# Antibody swaps against a HicB family antitoxin

The target is a bacterial HicB family antitoxin from a type II toxin-antitoxin system.

Target sequence: MLYRIPLVFTPQPEGGYTVTSPVLPELITEGDTLEEANANVRDALDAVLELYAEQRRPLPAGIAVPAQGEVVWSDSLVPCR

Starting antibody Fv, with heavy (HC) and light (LC) chains each numbered sequentially: VH: QVQLVQSGAEVKKPGSSVKVSCKASGGTFNYHPISWVRQAPGQGLEWMGWIVPSYGETNYAQKFQGRVIITADESSNTAYMELNSLKSEDTAVYYCAKKVLLYTASGGGVSTNMKVIWGQGTMVTVSS VL: DIVLTQTPLSLPVSLGDQASISCRSSQSLPDSLGNSQFHWYLQKPGQSPKLLIYKASNRASGVPDRFSGSGSGTDFTLKISRVEAEDLGVYFCSQKNPGARYTFGAGTKLELK

Predicted starting complex, target first:
Amino acid sequence: MLYRIPLVFTPQPEGGYTVTSPVLPELITEGDTLEEANANVRDALDAVLELYAEQRRPLPAGIAVPAQGEVVWSDSLVPCR
Amino acid sequence: QVQLVQSGAEVKKPGSSVKVSCKASGGTFNYHPISWVRQAPGQGLEWMGWIVPSYGETNYAQKFQGRVIITADESSNTAYMELNSLKSEDTAVYYCAKKVLLYTASGGGVSTNMKVIWGQGTMVTVSS
Amino acid sequence: DIVLTQTPLSLPVSLGDQASISCRSSQSLPDSLGNSQFHWYLQKPGQSPKLLIYKASNRASGVPDRFSGSGSGTDFTLKISRVEAEDLGVYFCSQKNPGARYTFGAGTKLELK
Repeated sequence: MLYRIPLVFTPQPEGGYTVTSPVLPELITEGDTLEEANANVRDALDAVLELYAEQRRPLPAGIAVPAQGEVVWSDSLVPCR
Repeated sequence: QVQLVQSGAEVKKPGSSVKVSCKASGGTFNYHPISWVRQAPGQGLEWMGWIVPSYGETNYAQKFQGRVIITADESSNTAYMELNSLKSEDTAVYYCAKKVLLYTASGGGVSTNMKVIWGQGTMVTVSS
Repeated sequence: DIVLTQTPLSLPVSLGDQASISCRSSQSLPDSLGNSQFHWYLQKPGQSPKLLIYKASNRASGVPDRFSGSGSGTDFTLKISRVEAEDLGVYFCSQKNPGARYTFGAGTKLELK
């Protein structure tokens, strides 16, 4: 089972990004670079998923991706080399 | 438990170069900046730059641009700071440091804590 | 770059005193959530610096509750409610600057009278 979690990367005036999710309010992190911010999202998401399990809460509806046979649309932010 | 261990003290002559190592253990190395900060005897802290090991992205303080080269070796989890054209005012303790964000699920929320791990410092003495 | 001005540069105290250290930033740069990327460190003689307070007011793990940070915008304060011998050393403020670069204040030495 895959989950597609929408993310919002908001530039910090001093450089780097704050990262939030409109569907997971507890997901808040940051990084001094795009790469650090992306890495920190994984760690923060793990904690959010643990929180939902602890509380016996279902994940938000509509983020689950069907397992097989369907095209999955995804976006990726990458730094320009 | 994240640890940063630096190479030993060095004595250098003016005009030479020094390369200080910083080996990381106990955490992820590749995707988070490793910073270098120096402190001349009796003086304050001075940030020199950082590197993100995965792509080798660097950021240098303007004062050191052109004299400092920060590199990383992912296979050994080691960052390096090389300072060229040494002068007596470059005599200092050189530190590496890493910011770590920690996330804990508890009691209806996720708390975020920040920790900064510092190496033990490397004394570099520049004298004739 | 942003200039951080610490006052006082030297703060003589007796054990048990309250202590207050100020740091002024030449520019206010809150992040997208309104948090100041402003931190306090303590460096004891012969040791590496140690994080005390991050994002102006959050105590780092293991830091006693006698330490508190406050401030926003350009003016930041570190307070120690009752100074203990282990608190002696040099306190530095630090701020993230544009381009994800960092600066430190000149330091405040907390020392016995």

All structures and binding effects here are computed, not measured, and may be mistaken.

## HC V52K

Problem: What does lysine do in place of this CDR-H2 valine?

Solution: The mutant is predicted to bind far worse than the starting design. HC Val52 only grazes target Thr33 and Glu35, and lysine yields no reliable pose. The longer side chain may not fit, despite the acid nearby.

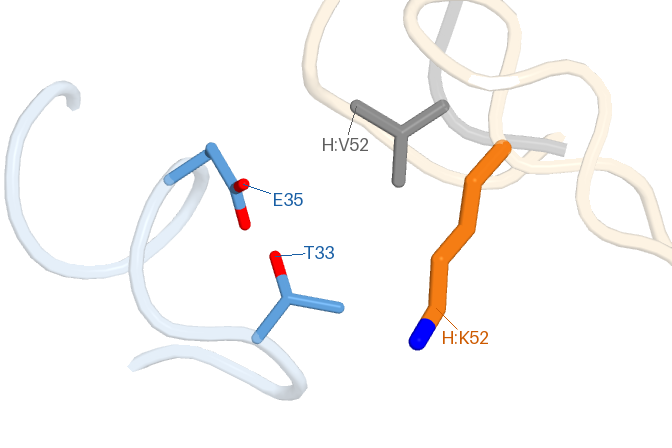
HC V52K near Thr33 and Glu35, with the old side chain gray, the new one orange and target residues blue. Throughout, dashed lines are the polar contacts of just the one model drawn; only those that persist from model to model count as bonds in the text.

## HC V110K

Problem: How does the same substitution fare in CDR-H3?

Solution: Predicted binding is far weaker. HC Val110 rests against Ala47, Val48 and Leu51 on a target helix, while the mutant cannot be placed confidently. Burying a charge on this hydrophobic patch is probably costly.

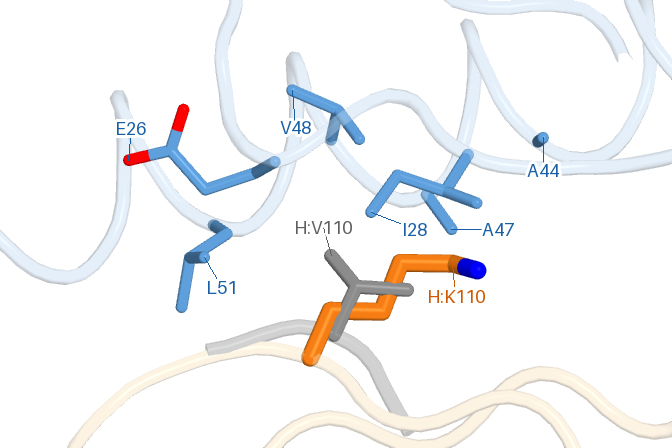
HC V110K beside target Ala47, Val48 and Leu51.

## HC K99P

Problem: What follows when this CDR-H3 lysine becomes proline?

Solution: The swap makes predicted binding much weaker. HC Lys99 forms a salt bridge with target Asp32. Proline removes that charge and restricts the backbone, and either could explain why no dependable pose emerges.

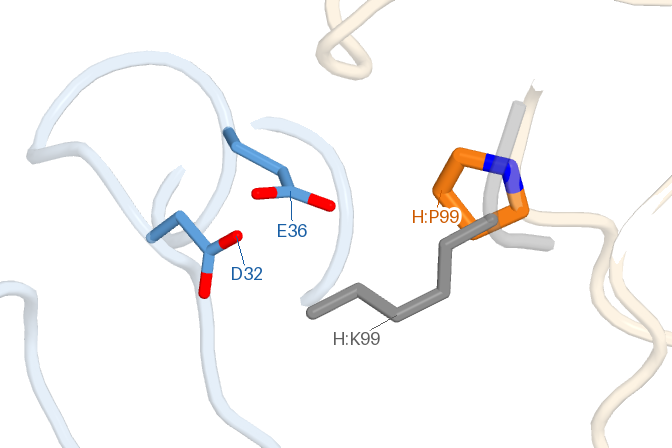
HC K99P, laid onto the earlier design's pose, near target Asp32 and Glu36.

## LC P98R + LC A100S

Problem: What do these CDR-L3 swaps do together?

Solution: The mutant is predicted to bind better and becomes the best design so far. LC Ser100 keeps alanine's backbone hydrogen bond with target Glu14 and adds a bond to the target's Asp32 backbone, though LC Gly99 loses its bond to Glu14. LC Arg98, like proline, only brushes target Pro13 and Glu14. Serine's hydroxyl plausibly helps, but neither swap is tested alone.

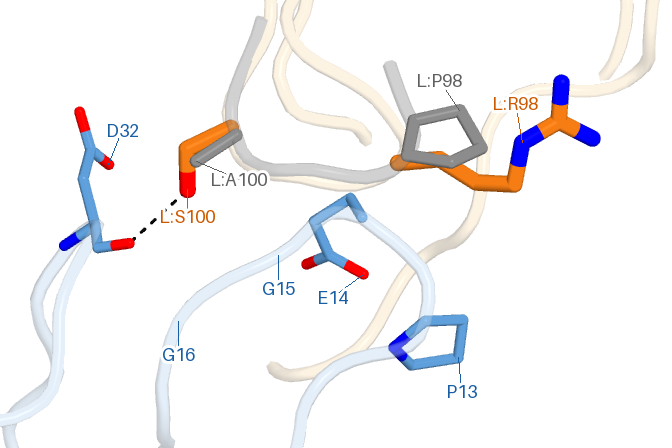
LC P98R + LC A100S near target Pro13, Glu14 and Asp32.

## HC Y103H

Problem: How does histidine compare with tyrosine at this CDR-H3 position?

Solution: Predicted binding is stronger, and this swap joins the previous pair in the best design so far. HC His103 retains tyrosine's hydrogen bond to target Thr29 and its packing against Thr29, Asp43 and Ala44. It adds side-chain and backbone hydrogen bonds to Asp43, suggesting that the smaller ring better bridges the target's strand and helix.

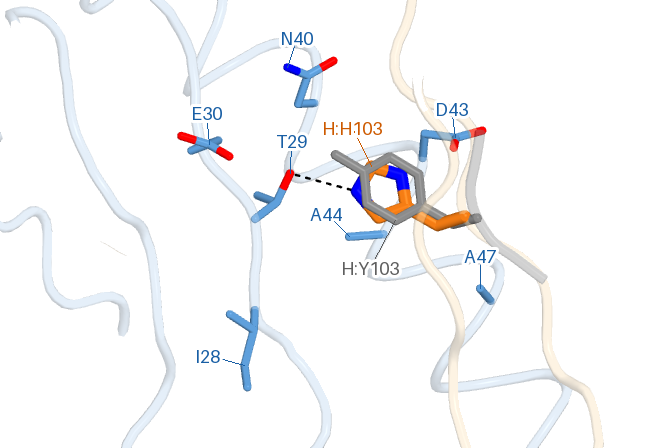
HC Y103H among target Thr29, Asp43 and Ala44.

## HC P33S + LC S100H

Problem: What comes of pairing these CDR-H1 and CDR-L3 swaps?

Solution: This mutant is predicted to bind far worse than the best design so far. HC Ser33 largely loses proline's packing against target Glu36. LC His100 bonds to the backbone of target Gly16 and Asp32 but gives up serine's backbone bond with Glu14. Either swap could be responsible.

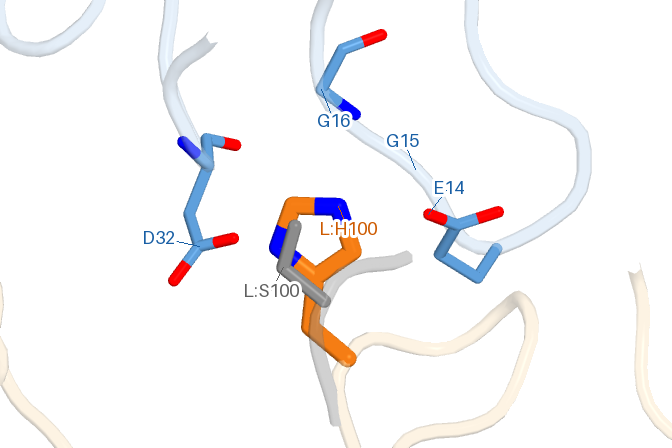
LC S100H near target Glu14, Gly15, Gly16 and Asp32.

## LC Y102R

Problem: What is the effect of arginine in place of this CDR-L3 tyrosine?

Solution: Predicted binding weakens. A hydrogen bond to target Asp32 becomes a salt bridge, while HC Tyr31 and HC Val52 lose contacts elsewhere. That aspartate already pairs with HC Lys99 and LC Lys96, so more positive charge may not repay the loss of a rigid ring.

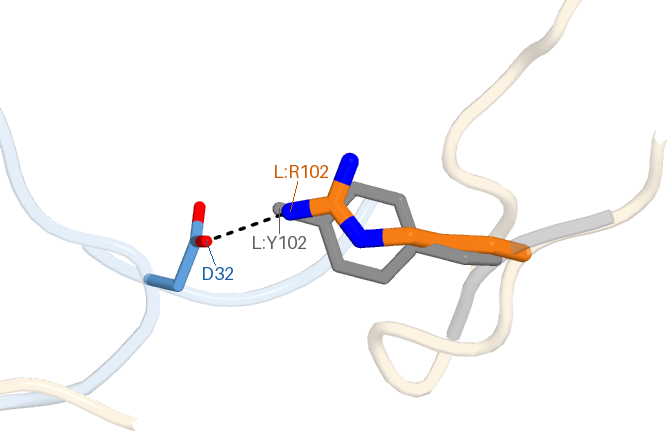
LC Y102R beside target Asp32.

## HC T104V + LC R98K

Problem: What do these swaps in CDR-H3 and CDR-L3 change?

Solution: Predicted binding is about the same, and neither is kept. Before and after, HC position 104 merely skims target Ala47, and LC position 98 skims target Pro13, Glu14 and Gly15. Such marginal sites probably tolerate similar side chains.

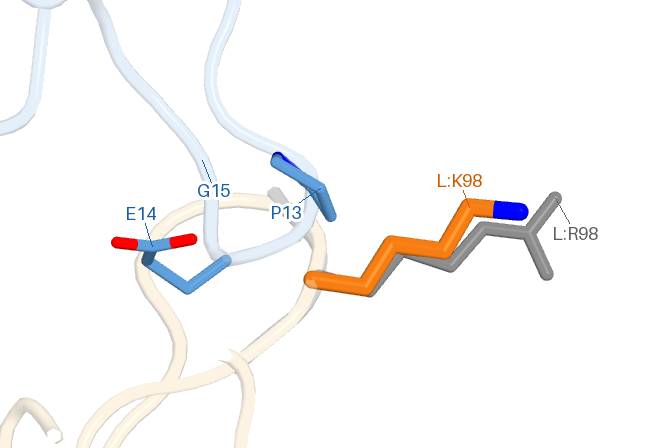
LC R98K near target Pro13, Glu14 and Gly15.

## LC K96F

Problem: How does phenylalanine fare in place of this CDR-L3 lysine?

Solution: It is predicted to bind much worse. LC Lys96 forms a salt bridge with target Asp32 and hydrogen bonds to Gln12 and the Gly15 backbone. Phenylalanine only leans against Asp32, probably leaving these polar groups short of partners.

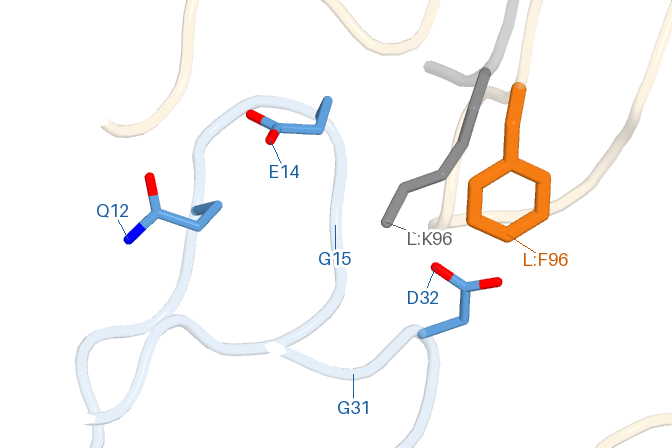
LC K96F among target Gln12, Glu14, Gly15 and Asp32.

## HC Y31V + LC Y102Q

Problem: What happens when these CDR-H1 and CDR-L3 tyrosines are both replaced?

Solution: Together the swaps give weaker predicted binding. HC Val31 still touches target Glu35 but lacks tyrosine's backbone bond with Glu36. LC Gln102 loses the hydrogen bond to target Asp32 and makes no lasting contact. Their separate effects are unknown.

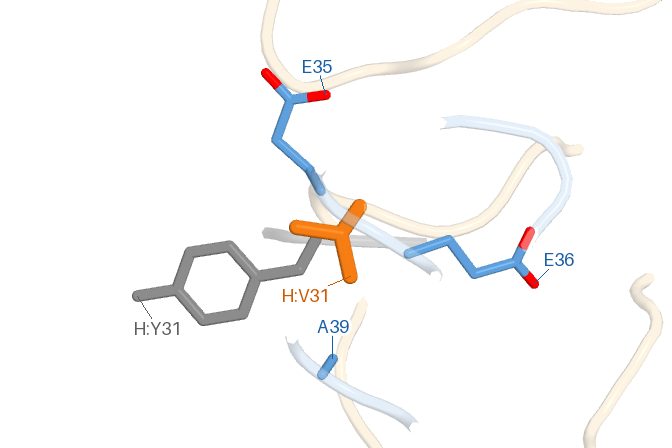
HC Y31V near target Glu35, Glu36 and Ala39.

## LC S100Y

Problem: What does tyrosine do at this CDR-L3 position?

Solution: Predicted binding is far weaker. Like histidine, LC Tyr100 bonds to the backbone of target Gly16 and Asp32 but loses the backbone bond with Glu14. A bulky ring seems to keep the binder's loop from sitting close to the target's backbone.

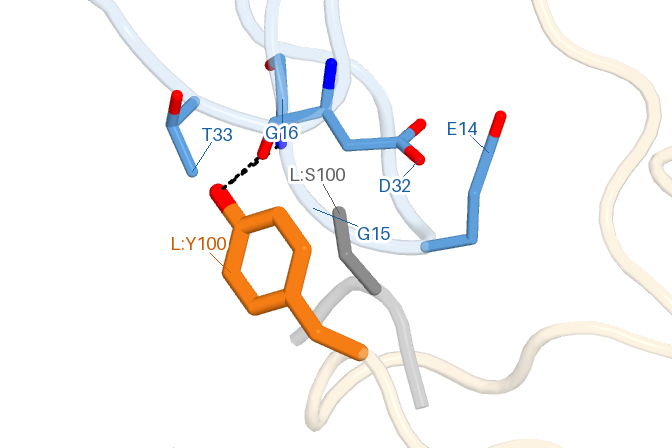
LC S100Y near target Glu14, Gly15, Gly16 and Asp32.

## HC H103K

Problem: How does lysine compare with this CDR-H3 histidine?

Solution: The mutant is predicted to bind far worse. HC Lys103 keeps the backbone bond to target Asp43 and reaches the Ile28 backbone, but loses histidine's side-chain bonds to Thr29 and Asp43. No salt bridge forms. Tyrosine and histidine both bond to Thr29, suggesting that a polar ring suits this site more than a flexible cation.

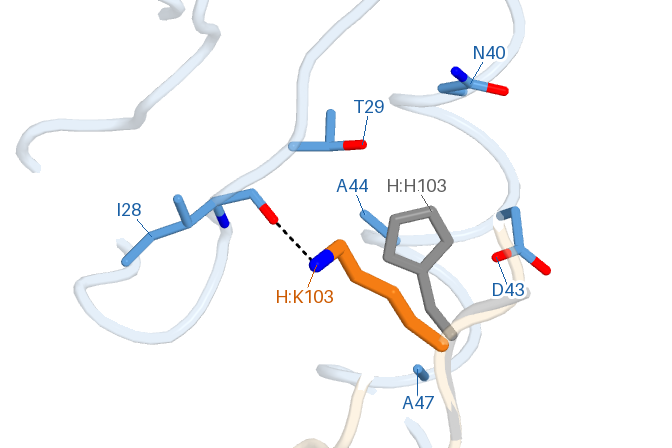
HC H103K among target Ile28, Thr29, Asp43 and Ala44.

## HC G108P

Problem: What does proline do in place of this CDR-H3 glycine?

Solution: Predicted binding is essentially unchanged, and the swap is not adopted. Both residues lie just within reach of target Leu51 and Gln55. The loop apparently tolerates stiffening here without gaining from it.

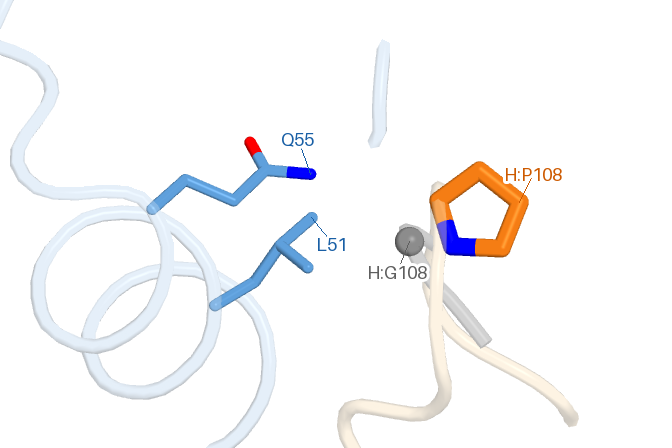
HC G108P near target Leu51 and Gln55.

## HC L101P

Problem: What about proline in place of this CDR-H3 leucine?

Solution: Here predicted binding is much weaker. HC Leu101 nestles against target Glu30 and Asn40, whereas the mutant has no trustworthy pose. Proline may both remove that packing and distort the loop carrying HC His103.

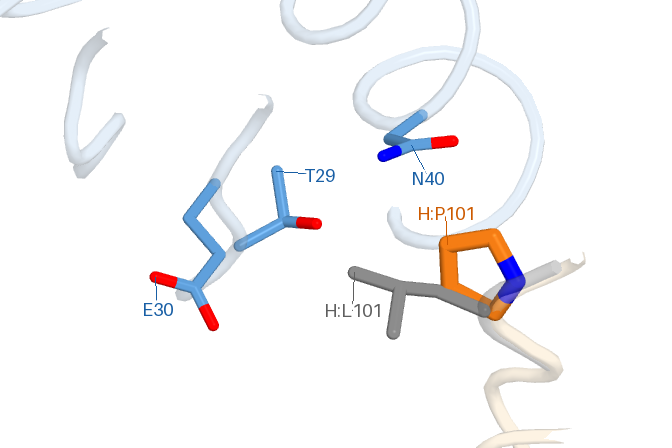
HC L101P near target Thr29, Glu30 and Asn40.

## LC L33S + LC S100A

Problem: What results from smaller side chains at these CDR-L1 and CDR-L3 positions?

Solution: The pair is predicted to bind worse. LC Leu33 covers target Thr18, Ile28 and Glu30, whereas serine holds no stable contact. LC Ala100 loses the bonds to target Glu14 and Asp32. Alanine bonds with Glu14 in the starting design, so its effect seems to depend on context, and neither swap can be singled out.

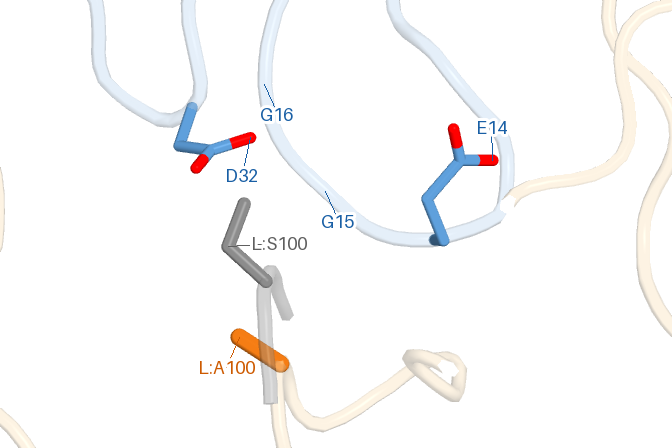
LC S100A near target Glu14, Gly15, Gly16 and Asp32.

## The final design

The overall best carries HC Y103H + LC P98R + LC A100S. It is predicted to bind far better than the starting design, with a confidently modelled interface.

Final sequence: VH: QVQLVQSGAEVKKPGSSVKVSCKASGGTFNYHPISWVRQAPGQGLEWMGWIVPSYGETNYAQKFQGRVIITADESSNTAYMELNSLKSEDTAVYYCAKKVLLHTASGGGVSTNMKVIWGQGTMVTVSS VL: DIVLTQTPLSLPVSLGDQASISCRSSQSLPDSLGNSQFHWYLQKPGQSPKLLIYKASNRASGVPDRFSGSGSGTDFTLKISRVEAEDLGVYFCSQKNRGSRYTFGAGTKLELK

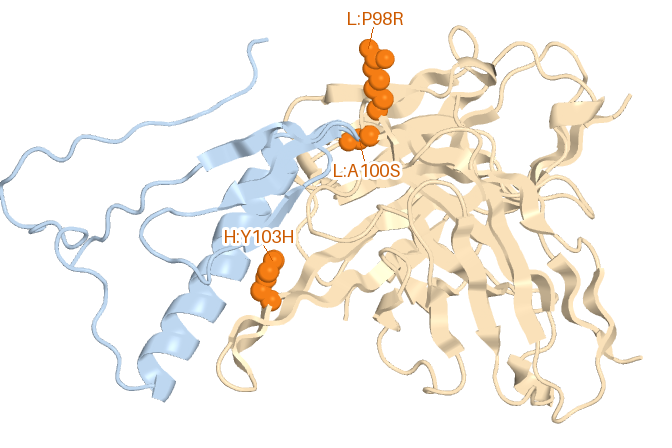
The final complex, with the target pale blue, the binder pale orange and side chains that differ from the start as orange spheres.

## What this target wants

Around target Asp32, the predictions favor lysines at HC 99 and LC 96 and tyrosine at LC 102. Between target Thr29 and Asp43 they favor histidine at HC 103, supported by leucine at HC 101. The target's Ala47, Val48 and Leu51 suit a hydrophobic side chain such as HC Val110. Near its Glu14 backbone, LC 100 should stay small, with serine the tentative preference. Paired swaps also hint that HC Tyr31, HC Pro33 and LC Leu33 are worth retaining.

The predictions disfavor bulky rings at LC 100, phenylalanine at LC 96 and proline at HC 99 or 101. Although the target surface is acidic, they also disfavor lysine at HC 52, 103 or 110 and arginine at LC 102: positive charge appears useful only where its shape and reach fit the site.